A binder for this site on a DUF4440 domain-containing protein from Flavobacteriaceae had to meet two kinds of chemistry at once. Aromatic and aliphatic side chains offered a greasy surface to cover, but they lay among arginines, a lysine and amide-rich loops, which are costly to shield from water without supplying polar partners. All structures and outcomes here were computed from models of the interface, and none was measured.

Target sequence: MIQRITLLLLLSFSFSLQAQDFTQEDAKAVIDTFFEGFHKGDTTLMRSVLLKEVPTYTVYTTPNGEKRLVTGSVDRLLEGIAQRPAEQVWKEELLDYAVQIDGDLAQVWTPYRFYLNGNFSHCGANAFTLIQTNDGWRIQSLIDSRRKGSCEQ

Starting binder, a 65-residue minibinder: QDENEKSEEDMKEFMKEFKKYVKQNGIPEDPKSEQYVRQFIHFFMVKFGDFDLKIAKKYAKKYLQ

A model of the two together, with the target as the first chain:
């Protein structure tokens, strides 16, 4: 009688080793780690949340109304970060995090303001695509928009 | 074709903003100095979201003569 009850209780505890679901706070932490590295110039920290190859994009409208798409890679961003002059301080202020999660896929939308040495430069939004890998969640791609007007309007 | 090409209008606005940044931050206006060129290159990268060092250097050579 007692051994059978003990065996059932042991079976009921065996499921608790399953990983917790990826949460909105977990997605925020991935983004926050990326920007911690970005701000500090710590490219090793940035790579800890990136895939080996990550496409990057920037979209904007020129003064004469033309639409631009800048294509790049995270390797070029990291090179720029590593060579950034110490006296040029880049500050990206994230205004919010809007997270959507479906299984192994997440999207994080972050409205932002960007400052150079404390002076306002531009604003926009980032769209991050995150995926689950065997080694954890990683940024798969990043696209940002930018503008100078209507920031918080 | 270079899909990341910056137009003359892009660069006219950029140069206005870069010179304002230089003055606001007390950076000596010496376009021949390596420090001024590095400031231009990384300002260019941030302003356009274009982190290709070769492209930024191309525009530095063209506009900082």
């Amino acid at each position: 009688m007692i051994q059978r009850i003990t065996l059932l209780l042991l079976l009921s505890f065996s499921f608790s080793l399953q990983a917790q679901d990826f949460t909105q706070e977990d997605a925020k932490a991935v983004i926050d780690t990326f920007f911690e590295g970005f701000h500090k110039g710590d490219t090793t920290l940035m790579r800890s949340v990136l895939l080996k190859e990550v496409p990057t994009y920037t979209v904007y409208t020129t003064p004469n109304g033309e639409k631009r798409l800048v294509t790049g890679s995270v390797d070029r961003l990291l090179e720029g970060i590593a060579q950034r002059p110490a006296e040029q301080v880049w500050k990206e202020e994230l205004l919010d995090y809007a997270v959507q999660i479906d299984g192994d896929l997440a999207q994080v939308w972050t409205p932002y303001r960007f400052y150079l040495n404390g002076n306002f430069s531009h604003c926009g939004a980032n769209a991050f695509t995150l995926i689950q890998t065997n080694d954890g969640w990683r940024i798969q791609s990043l696209i940002d928009s930018r503008r100078k007007g209507s920031c918080e309007q | 074709q270079d899909e990341n090409e910056k137009s003359e209008e892009d660069m006219k606005e950029f140069m206005k903003e870069f010179k304002k940044y230089v003055k606001q931050n007390g950076i000596p206006e010496d376009p021949k100095s390596e420090q001024y060129v590095r400031q231009f290159i990384h300002f260019f990268m941030v302003k356009f979201g274009d982190f290709d060092l070769k492209i930024a250097k191309k525009y530095a050579k063209k506009y900082l003569q």

The first mutant carried F51L, in the binder's loop after helix 2, where the phenylalanine lay against target R76, L77 and W90. With this mutation, predicted binding got worse. Leucine kept R76 and L77 but lost W90, suggesting that the larger ring was needed to span the patch. The starting binder remained the best design so far.

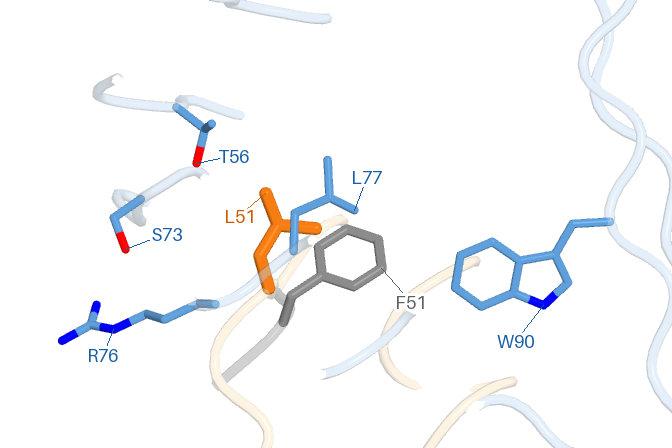
F51L near target R76, L77 and W90, with the old side chain gray, the new one orange and target residues blue. Here and below, any dashes link polar atoms that lie close in one sampled model; the text follows the consensus of the predictions, so the two can differ.

D10E lengthened an acid in helix 1 that formed a salt bridge with target R68. It appeared to boost predicted binding. Glutamate kept the bridge, hydrogen-bonded to target Y60 and rested against T62, so its extra methylene probably gave it a better reach than aspartate. This became the best design so far.

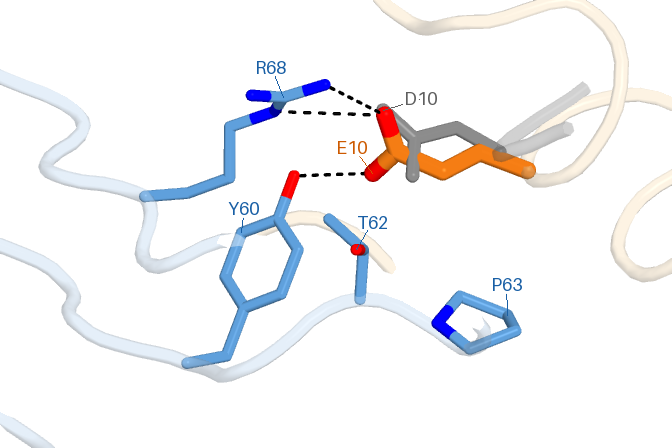
D10E with target Y60, T62, P63 and R68.

F43L, F51Y and D52Y came together. Binder F43, in helix 2, touched target L116, F51 covered its patch at W90, and D52 paired with target R76. The mutant was predicted to bind far less tightly than the best design so far, and no reliable bound arrangement emerged. Losing a salt bridge while adding a hydroxyl near a greasy surface could have been costly, but the effects could not be separated.

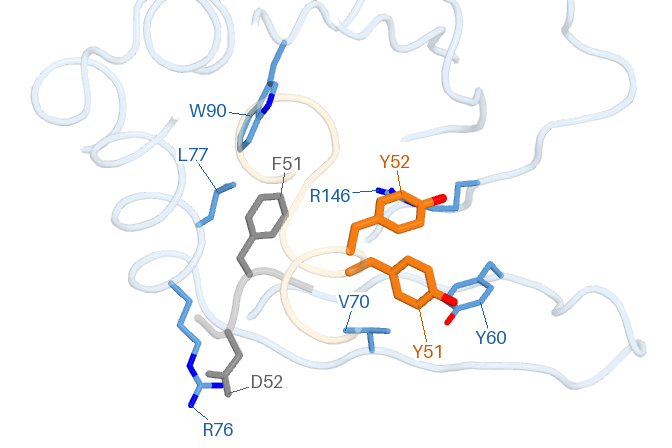
F51Y and D52Y, laid onto the earlier design's pose, near target R76, L77 and W90.

Q35H replaced a helix 2 glutamine that only grazed target E87. The modelled complex stayed about as strong as before. Histidine hydrogen-bonded to E87, but an exposed bond competes with water and may have added little. The mutation was not kept.

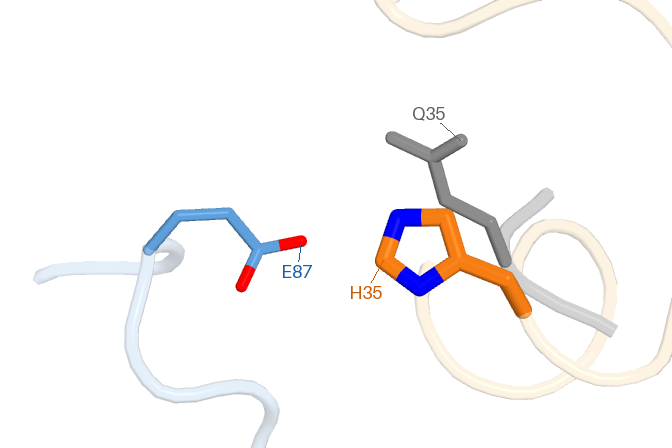
Q35H beside target E87.

N25T altered a helix 1 asparagine that leaned on target N117 and hydrogen-bonded to it. Here, predicted binding got worse. Threonine hardly reached N117, probably because its short, branched side chain could not stand in for the amide.

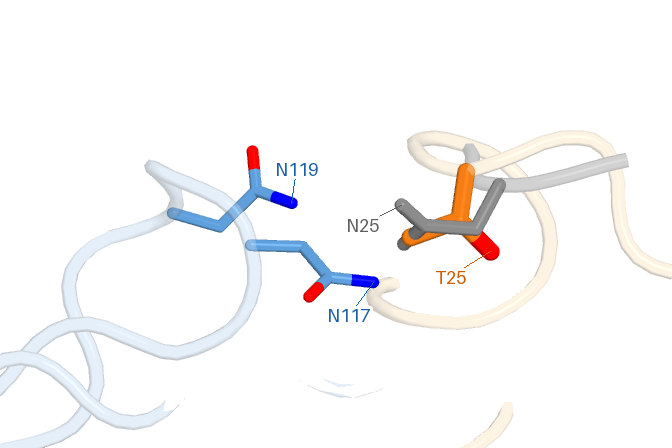
N25T with target N117 and N119.

The next mutant combined Q39V, F48L and D52E. In helix 2, Q39 hydrogen-bonded to target E87 and Q88, and F48 lightly brushed target T58, Y60, V70 and R146; D52 paired with target R76. The set appeared to compromise binding in the model. E52 kept the salt bridge and L48 stayed marginal, whereas V39 lost the hydrogen bonds, making it the likeliest, though unproven, cause.

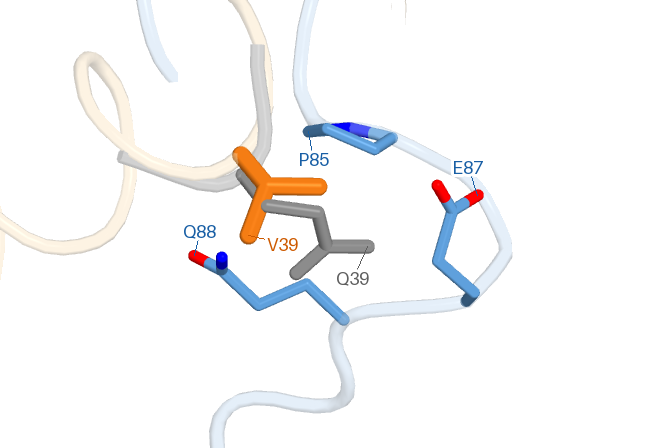
Q39V near target P85, E87 and Q88.

K6R and S7Y changed N-terminal loop residues that skimmed the target, K6 at Y60 and V70 and S7 at R68. With them came E17Y, at a helix 1 acid paired with target K148. This mutant was expected to bind less tightly than the best design so far. R6 made a backbone hydrogen bond with target R68, Y7 made only glancing contact, and Y17 found no steady partner. The lost salt bridge may have outweighed the gains.

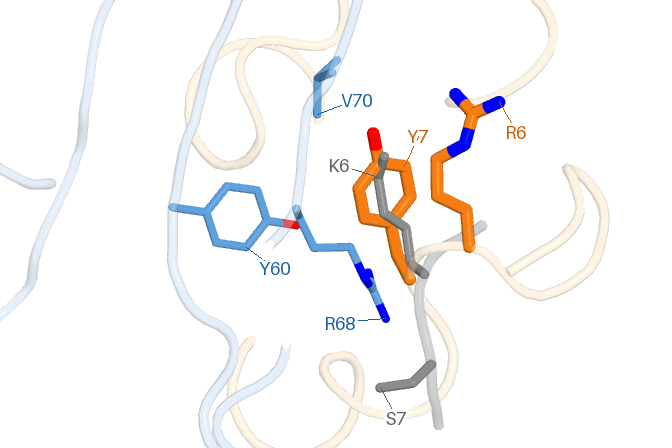
K6R and S7Y near target Y60, R68 and V70.

E3A, E10I and G49Y followed. Binder E3 had no steady contact, E10 engaged target Y60, T62 and R68, and G49, just past helix 2, sat at the edge of target T58, V70 and R146. Owing to this combination, the predicted complex weakened sharply, with no dependable placement of the binder. A tyrosine may not have fitted where glycine turned the chain, although position 10 also lost its polar group.

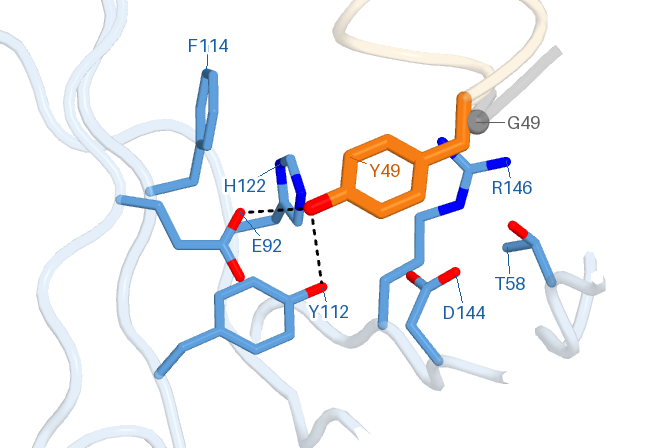
G49Y among target T58, Y112, F114, H122 and R146.

E13R reversed a helix 1 charge paired with target K148, alongside Q35E next to target E87 and F51V at the target's R76, L77 and W90 patch. Predicted binding got much worse, and the model could not settle on a pose. Each mutation had a plausible cost, since the first two brought like charges together and the third removed most of a hydrophobic side chain.

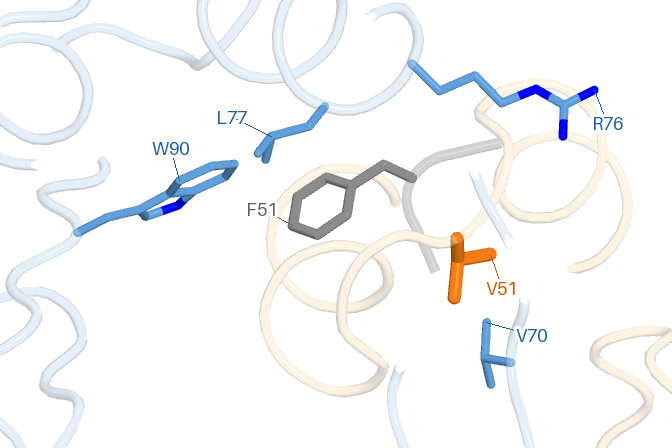
F51V, laid onto the earlier design's pose, near target V70, R76, L77 and W90.

Q24E charged a helix 1 residue that only just reached target N119. It appeared neutral for predicted binding. Glutamate gained a hydrogen bond to N119, perhaps too exposed to matter, and was not carried forward.

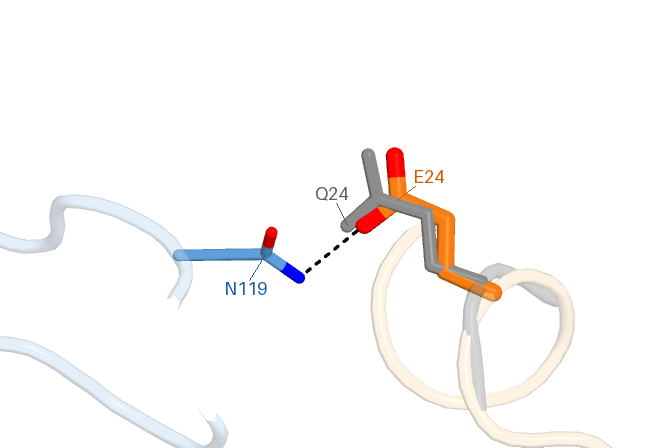
Q24E beside target N119.

E5I put a hydrophobic side chain in the N-terminal loop, where the glutamate grazed target R68. Taken alone, this mutant was modelled to bind about as tightly as the best design so far. Isoleucine made equally faint contact and apparently had nothing to bury against, so E5 stayed.

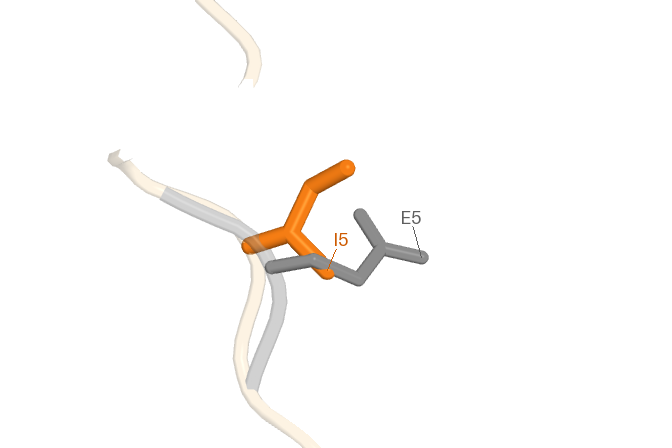
E5I, with no target residue close enough to be drawn.

E10D, R38A and F43L were applied together. Binder E10 reached target Y60, T62 and R68; R38, in helix 2, lay on target P85 and hydrogen-bonded to the Q83 backbone; F43 touched target L116. With all three, the computed complex weakened. D10 kept only the salt bridge, A38 scarcely met P85, and L43 still touched L116. Undoing the earlier D10E gain probably explained at least part of the loss.

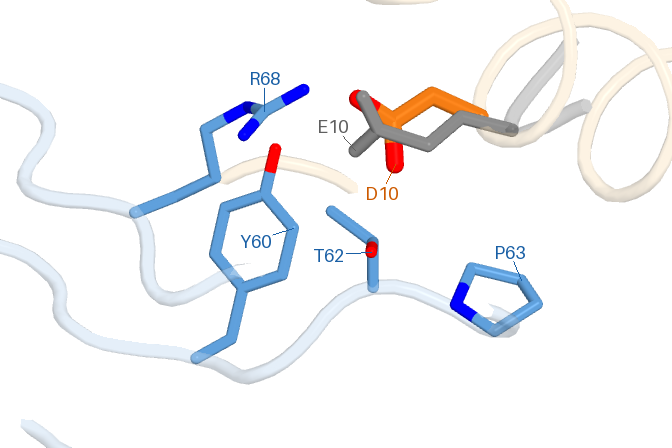
E10D with target Y60, T62, P63 and R68.

K47P, near the end of helix 2, replaced a lysine that hydrogen-bonded to target S121 and, through the backbone, to R146. Predicted binding stayed about where it was. Proline lost both bonds, but binder M45 settled against target G80 and W90 and binder L53 against E79, which may have compensated. The lysine was retained.

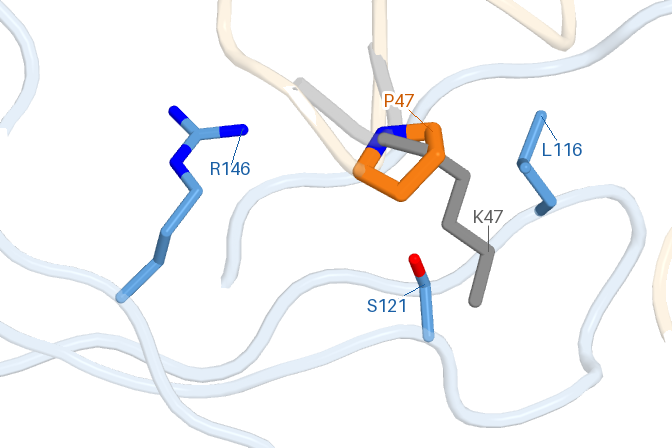
K47P near target L116, S121 and R146.

H42I changed a helix 2 histidine nestled among target G80, Q83, R84, P85 and W90. It appeared to compromise predicted binding. Isoleucine held P85 and W90 and reached Q88, but let go of G80, Q83 and R84, while binder N25 lost target N117. A flat, polar ring probably suited this partly polar pocket better than a branched hydrocarbon.

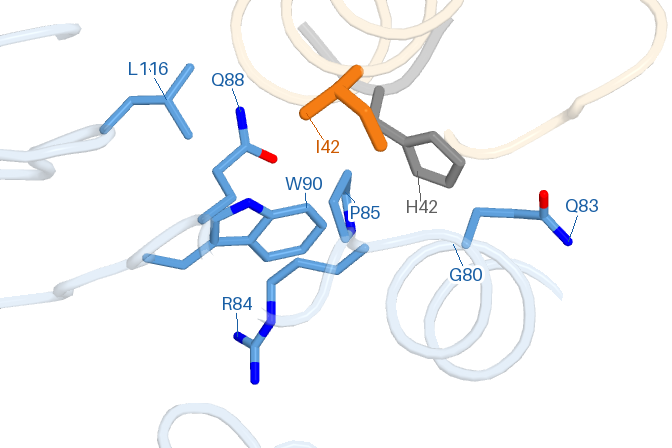
H42I among target G80, Q83, R84, P85, Q88 and W90.

E10G, R38K and V46I came next. Binder E10 engaged target Y60, T62 and R68, R38 met target Q83 and P85, and V46, in helix 2, sat on target W90, F114 and L116 with a backbone hydrogen bond to R146. The mutant was predicted to bind more tightly, and it became the best design so far. I46 kept the valine's partners, while G10 and K38 hardly touched the target. Binder E9 and E13 now lay against target P63, and E5 made a backbone hydrogen bond with R68. Glycine may have let that end of the binder settle closer, but no single mutation could be credited.

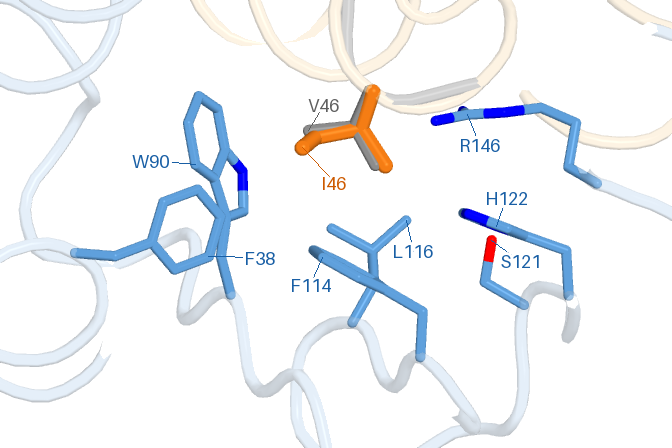
V46I with target W90, F114, L116 and R146.

E3D, I46F and F51I were then combined. Binder E3 brushed target L69 and T71, while I46 and F51 both touched target W90, the former alongside F114 and L116, the latter alongside R76 and L77. Owing to this set, the modelled complex weakened greatly and had no trustworthy pose. A ring may have crowded position 46 while isoleucine underfilled position 51.

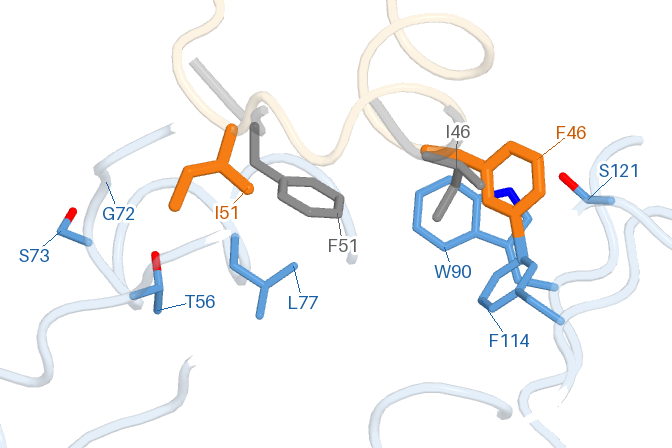
I46F and F51I near target L77, W90 and F114.

Q39H replaced the helix 2 glutamine that held target Q88 through side-chain and backbone hydrogen bonds. Predicted binding got worse. Histidine turned to target P85 and E87, hydrogen-bonding to the latter, and binder F43 also lost its backbone bond with Q88. As with valine here, giving up Q88 was the likely cost.

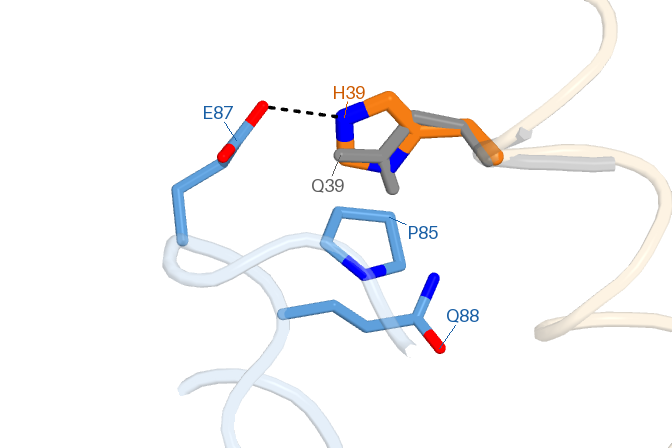
Q39H with target P85, E87 and Q88.

I46V restored valine where isoleucine lay on target W90, F114 and L116. The reversal appeared neutral for predicted binding, and valine kept the same partners. The earlier gain therefore probably came from E10G, R38K or both, rather than from the extra carbon at position 46. Isoleucine stayed.

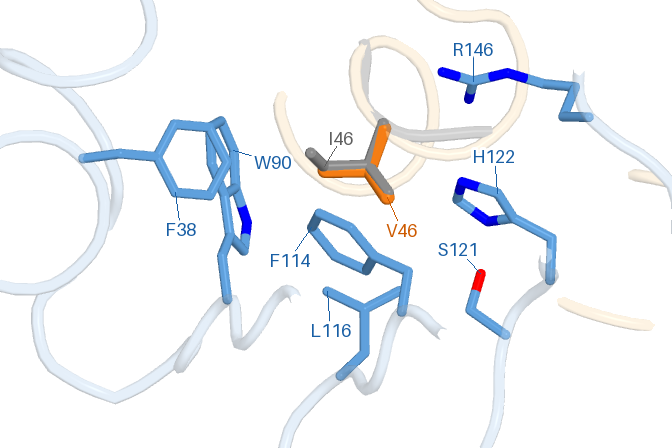
I46V with target W90, F114, L116 and R146.

The best design overall was the E10G, R38K and V46I mutant, which had a confidently modelled interface and was predicted to bind better than the start.

Final binder: QDENEKSEEGMKEFMKEFKKYVKQNGIPEDPKSEQYVKQFIHFFMIKFGDFDLKIAKKYAKKYLQ

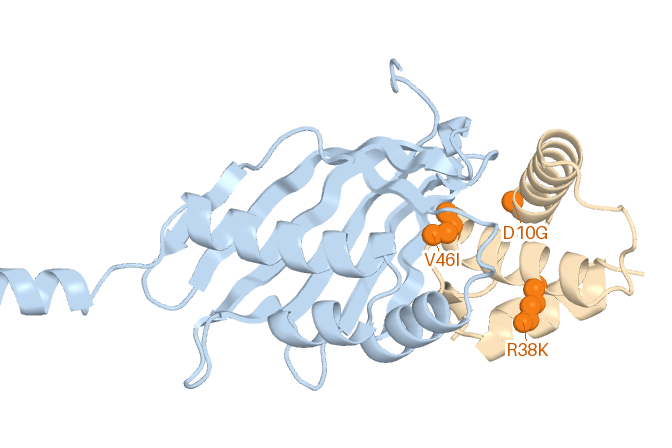
The whole final complex, with the target pale blue, the binder pale orange and side chains that differ from the start as orange spheres.

The predictions favored a hydrophobic center built around target W90: phenylalanine at binder position 51, valine or isoleucine at 46, and histidine at 42 where the pocket turned polar. Around it they favored amides, with binder Q39 holding target Q88 and binder N25 holding N117. Acids at binder 17 and 52, facing target K148 and R76, also looked worth keeping, although they were changed only alongside other mutations. At position 10, glutamate did better than aspartate, yet glycine together with K38 did better still, so the salt bridge to target R68 was dispensable in that setting.

The models argued against shrinking F51, replacing H42 with a branched hydrocarbon, or giving up either amide. Less certainly, they disfavored aromatic bulk at binder 46 or 49 and like charges facing target K148 or E87. Extra hydrogen bonds at the rim, from binder positions 24 and 35, brought no clear predicted gain.